# Minibinder design on the loops of tRNA pseudouridine synthase A

The binder covered a surface of loops on tRNA pseudouridine synthase A from Bacillota. This surface offered exposed backbone beside a proline, a basic patch, and an alanine-rich stretch near a tyrosine.

Target sequence: MKRVKLVVAYDGTAYHGWQVQPGAPTIEGELNRVLRALLDEEIKVIGASRTDAGVHALCNVAVFDTDTRIPAEKIAYALNQRLPEDIRIQASEETAPDFHPRHCDSRKTYEYRILNAQFPLPTKRLYAHFTYVPLDVDRMKQAALYLIGEHDFKSFSSPAAAVESTVRTIYQLAVTKEEDEIIIRVCGNGFLYNMVRIIAGTLIEAGRGSMEPERIKEILAAKDRAAAGPTAPACGLTLIKYEFL

Starting 65-residue minibinder: DMEEFAEDLVEEAQDMGEVMLDLNLNEEMLEEYKELAKEMEEKYDVKFIILSQDGKDVLVNVRKK

At the start, the binder's first strand made backbone hydrogen bonds to target H16 and Q21. Its first helix reached from target P22 to R50, R102 and H103, while strand side chains met target A160, A162, V163 and Y193.

All structures and changes in binding described here were computed, and none was measured. Each design was made by mutating the working design, the best one up to that point.

## The strands and neighbouring helices

M20I/K64L was predicted to be advantageous and became the working design. On the binder's first strand, M20 had touched target A160 and Y193, whereas I20 kept only Y193. A more rigid, branched side chain may sit well against that ring. Binder position 64 had no lasting target contact before or after, but its contribution could not be separated.

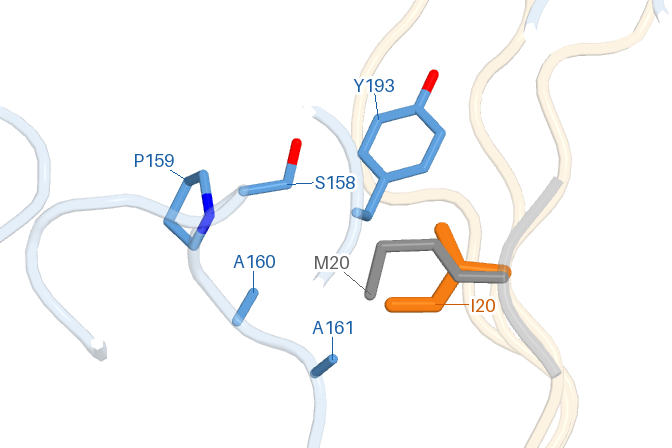
M20I near target A160 and Y193, with the old side chain gray, the new one orange and target residues blue. Each close-up shows one of several predicted models, with close polar atoms joined by dashes; the discussion ignores those that don't recur across predictions.

M29T/N61W was predicted to be severely damaging and was dropped. Binder M29, in the second helix, had rested against target P22, and binder N61, in the third strand, had grazed target A161. The variant could not be placed reliably, so lost proline packing and crowding by tryptophan were only possible explanations.

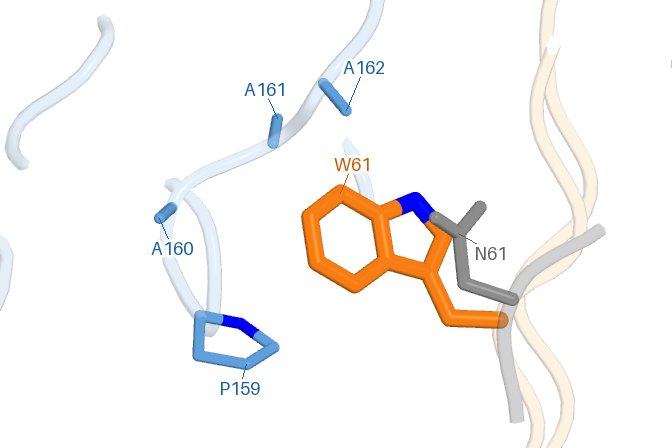
N61W beside target P159, A160, A161 and A162.

Predicted binding was weaker with E12Y/I20N/N24D/R63I, which was not kept. Binder E12 had formed salt bridges with target R50 and R102. Binder I20 and N24 had met target Y193 and H16 respectively, and binder R63 had brushed target A162. The new arrangement was uncertain, though removing both a charge pair and a nonpolar contact was plausibly costly.

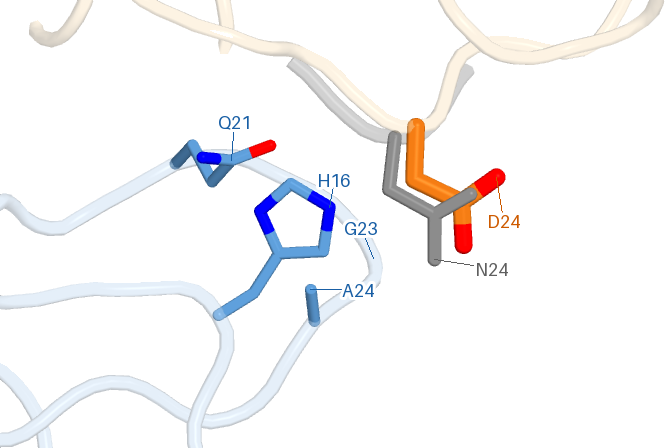
N24D among target H16, Q21, G23 and A24.

E4Q/D15N/E18D/R63K gave a large predicted loss and was discarded. Binder D15 had hydrogen-bonded to target H103, binder E18 and R63 had lightly touched the alanine-rich loop, and binder E4 had lacked a steady partner. No dependable model emerged to show which of these conservative changes in charge or reach mattered.

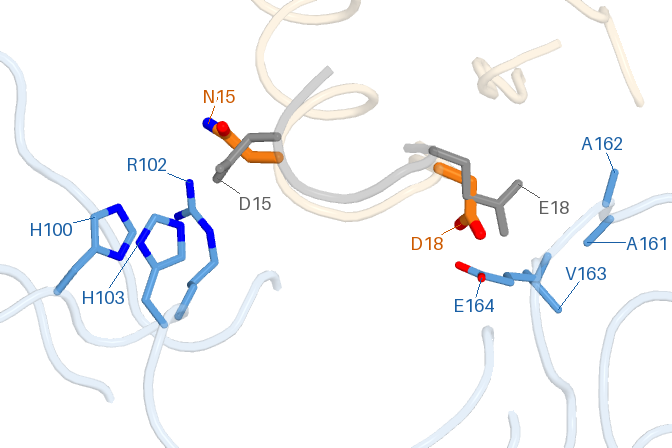
E18D and D15N, with target R102, H103, A162 and V163.

## The first strand's end and the basic patch

The modelled interface improved with A6V/N24F, and both mutations were carried forward. Like the asparagine before it, binder F24 lay against target H16 and made a backbone hydrogen bond to target Q21, but it also reached target A24. Binder D22 and D57 gained contacts with target H16 too. The larger nonpolar surface probably helped, although binder V6, which made no steady target contact, may have contributed through the fold.

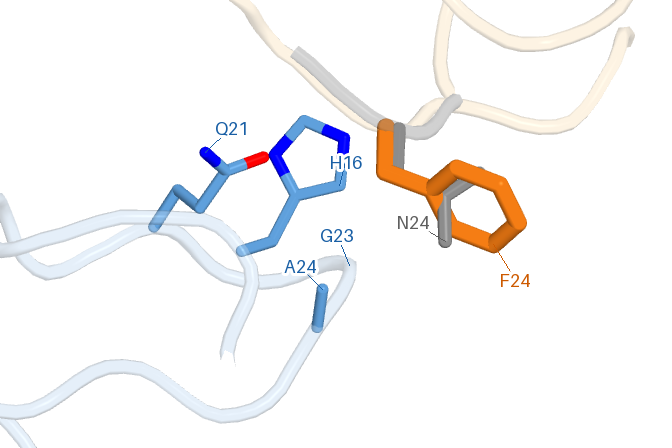
N24F with target H16, Q21 and A24.

E12S/A13V/M16E/L36F was predicted to stabilize the complex and became the working design. Binder S12 gave up the salt bridges to target R50 and R102, and binder E16 took them over one helical turn away, where methionine had only leaned on R102. Binder V19 also gained contact with target R50, while binder positions 13 and 36 stayed outside the interface. The carboxylate may have been better placed at 16, but that move was not tested alone.

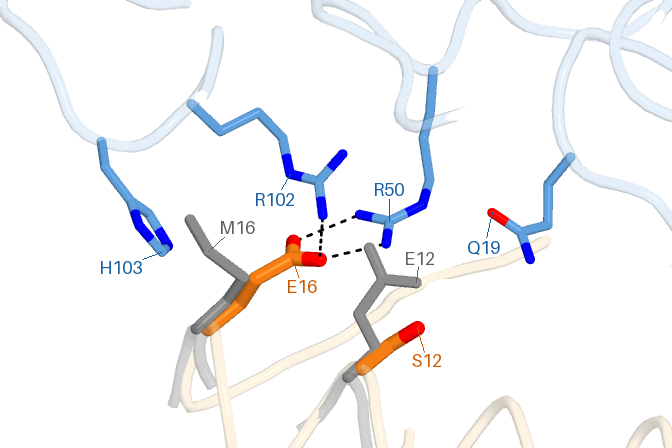
M16E and E12S facing target R50 and R102.

## The alanine-rich loop and the loop around target P22

E18D/D57E was predicted to destabilize the complex greatly and was set aside. Binder E18 had skimmed target A160, A161 and V163, and binder D57 had only just reached target H16. Both mutations preserved charge while altering length. With no trustworthy placement of the variant, such faint contacts did not explain the size of the loss.

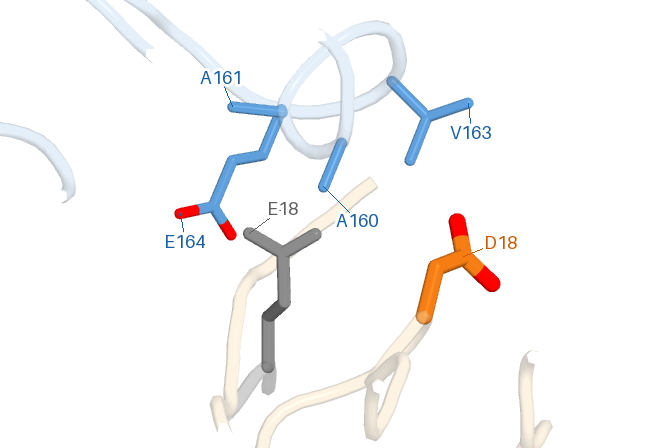
E18D laid onto the earlier design's pose, near target A160, A161 and V163.

With F5N/F24Q the modelled interface deteriorated, so the working design stood. In the first helix, binder F5 had covered target V20, Q21 and P22, but N5 reached only V20. Binder Q24 retained target H16 while losing A24 and the backbone bond to Q21. The binder shifted, forming some new contacts but breaking links to target K44, R50 and H103. The two rings may have helped hold it in register.

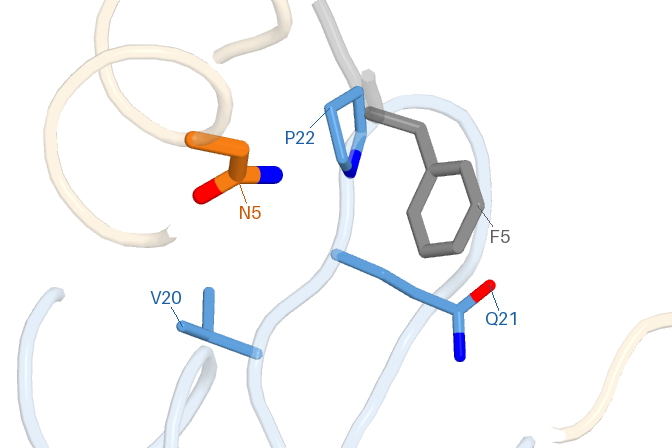
F5N at target V20, Q21 and P22, with the old binder laid onto the new pose.

F24L/L51E brought a predicted gain and was adopted. Binder L24 preserved the contacts with target H16, A24 and Q21, suggesting that an aromatic ring was unnecessary there. On the second strand, binder E51 lay against target A160, as leucine had. These unchanged contacts left the gain unexplained.

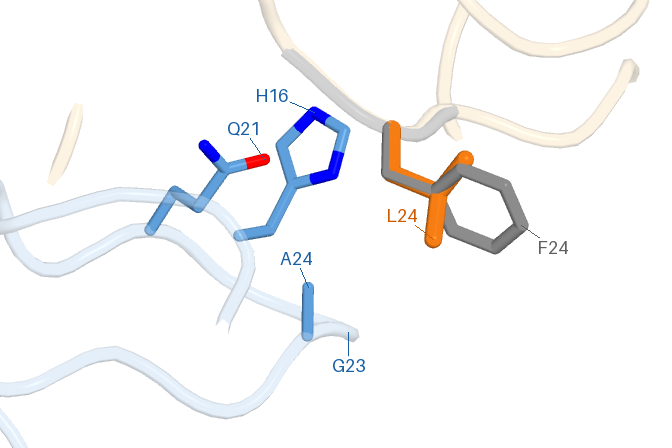
F24L beside target H16, Q21 and A24.

## The first helix and the sheet

Predicted binding was much weaker with E16I/L59I, which was rejected. Binder I16 merely brushed target R50 and R102 where glutamate had formed salt bridges, and binder V19 lost its contact with R50. On the third strand, binder I59 kept target Y193 and added P159. Nonpolar methionine had occupied binder position 16 earlier, but E12 had then supplied the charge. The likely problem was having an acid at neither position.

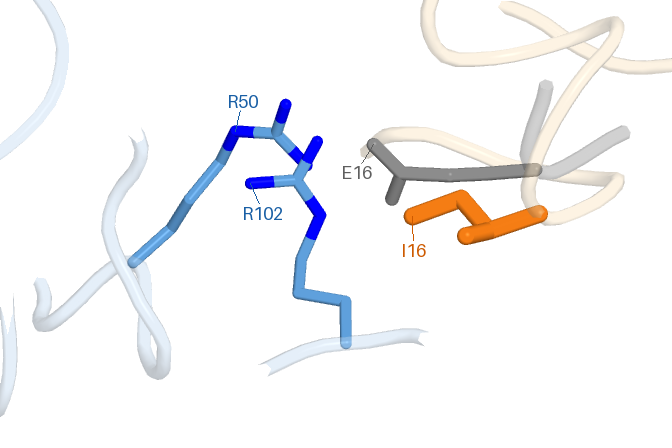
E16I opposite target R50 and R102.

E18P/L21K was predicted to be highly damaging and went no further. In the working design, binder E18 now hydrogen-bonded to the backbone of target A162 and V163, and binder L21 sat against target Q19. The variant's position was unresolved. Proline cannot reproduce glutamate's side-chain hydrogen bonds and may have distorted the strand, while lysine put a charge at a packing site.

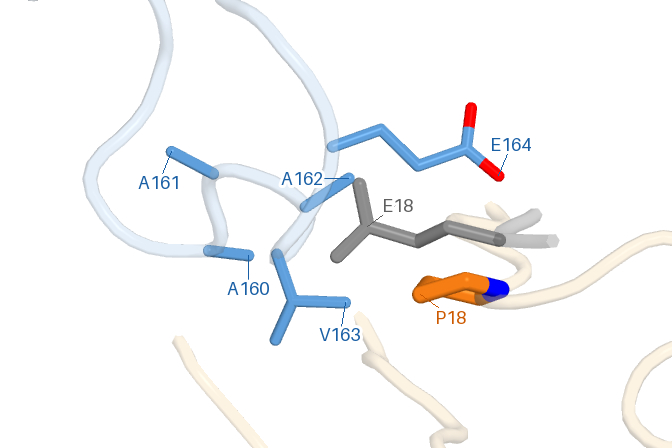
E18P next to target A161, A162 and V163.

The modelled interface deteriorated sharply with F5H/L23Y, and neither mutation was retained. Binder H5 still met target Q21 and P22 but exchanged packing against V20 for a hydrogen bond to its backbone. Binder Y23 contacted target Q21, as leucine had. More polar rings may suit this loop poorly, though the modest contact changes did not fully account for the result.

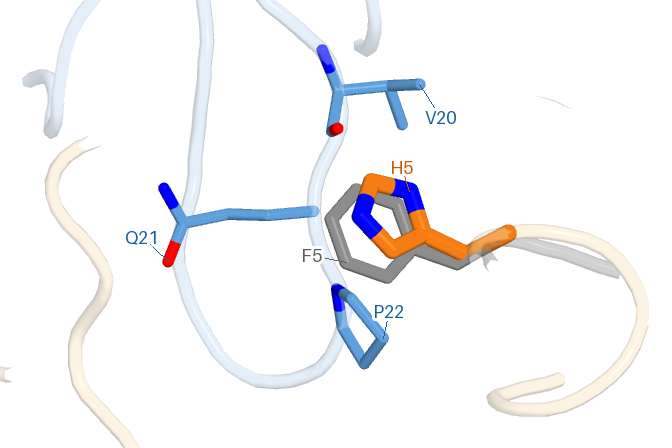
F5H against target V20, Q21 and P22.

A large predicted loss followed E16D/E18A/I20V/D22T, leaving the working design unchanged. The original binder residues had engaged, in order, the target's arginine pair, its A162/V163 backbone, Y193, and H16/Q21. No reliable complex was obtained, but shortening several side chains together could have put their partners out of reach.

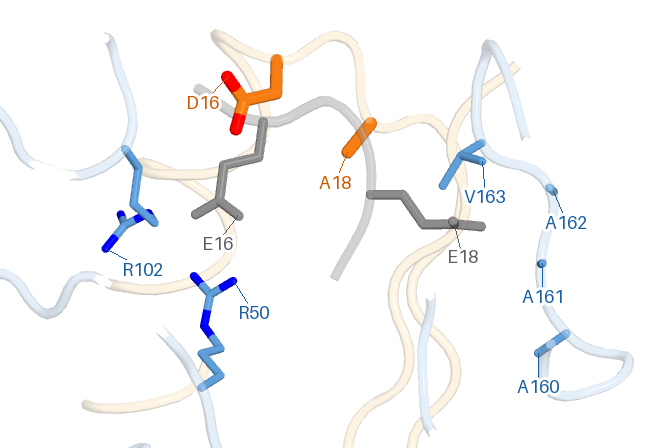
E16D and E18A laid onto the earlier design's pose, with target R50, R102, A162 and V163.

E16Y/E18F was predicted to destabilize the complex severely and was dropped. It removed the binder carboxylates that had paired with target R50 and R102 and with the backbone of target A162 and V163. Aromatic bulk presumably could not replace those polar interactions, although the new contacts could not be established.

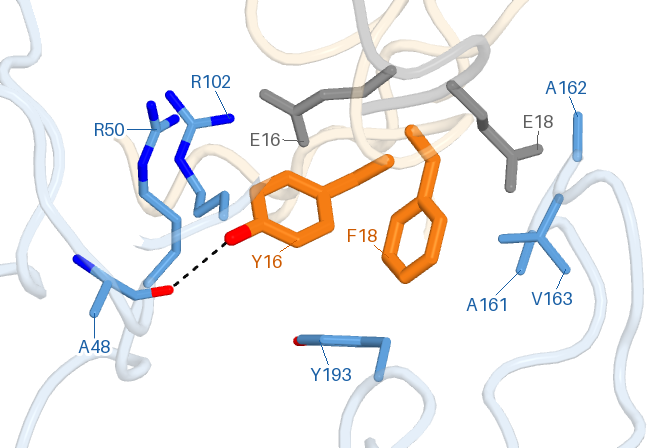
E18F and E16Y near target R50, R102, V163 and Y193.

E51S/D57S was predicted to be tolerated, with essentially no change, and was not adopted. Binder S51 lost the contact with target A160, and binder S57 lost a marginal one with target H16, while binder D22 gained a hydrogen bond to that histidine. Neither of the replaced acids appeared essential.

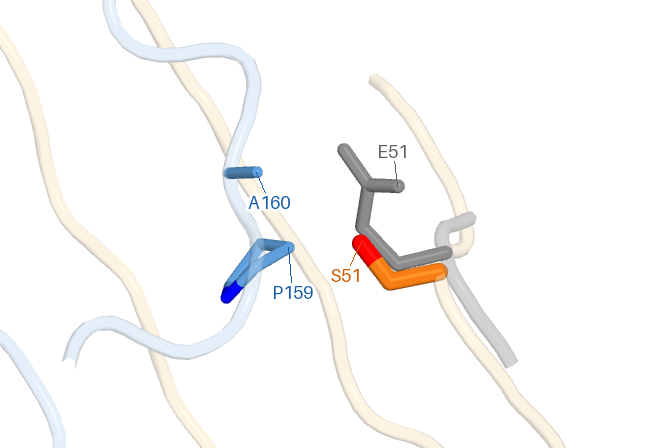
E51S beside target P159 and A160.

## The interface as a whole

The best design overall was the one produced by F24L/L51E. Relative to the start it carried A6V/E12S/A13V/M16E/M20I/N24L/L36F/L51E/K64L. Its predicted binding was much stronger, and its interface was modelled with confidence.

Final sequence: DMEEFVEDLVESVQDEGEVILDLLLNEEMLEEYKEFAKEMEEKYDVKFIIESQDGKDVLVNVRLK

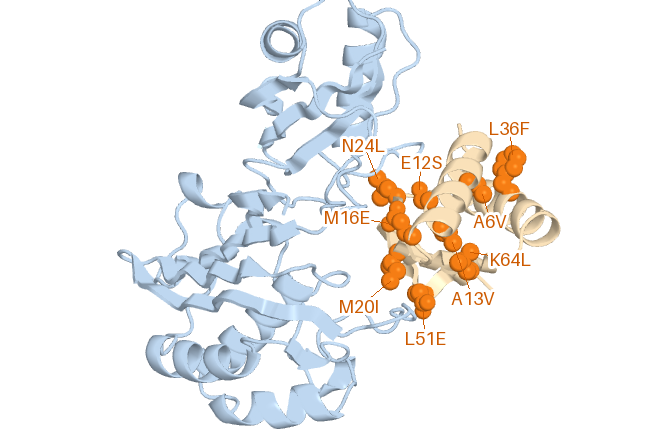
The final complex, with the target pale blue, the binder pale orange and side chains that differ from the start as orange spheres.

Along the target loop from H16 to A24, the predictions favored backbone hydrogen bonds from binder positions 22 and 24, surrounded by nonpolar side chains: phenylalanine at 5, leucines at 21, 23 and 24, and methionine at 29. At the basic patch they favored a glutamate reaching both target R50 and R102, supplied by binder position 16 in the best design, with binder D15 bonded to target H103. Near the alanine-rich loop they favored binder E18 against the target backbone and aliphatic residues at binder positions 20 and 59 against target Y193. Binder positions 51 and 57 accepted serine.

The predictions argued against leaving the target arginines without an acid, making binder position 5 polar, or replacing binder E18. Every design that changed E18, even to aspartate, showed a large predicted loss. Because mutations always came in groups, these preferences for individual positions remained inferences.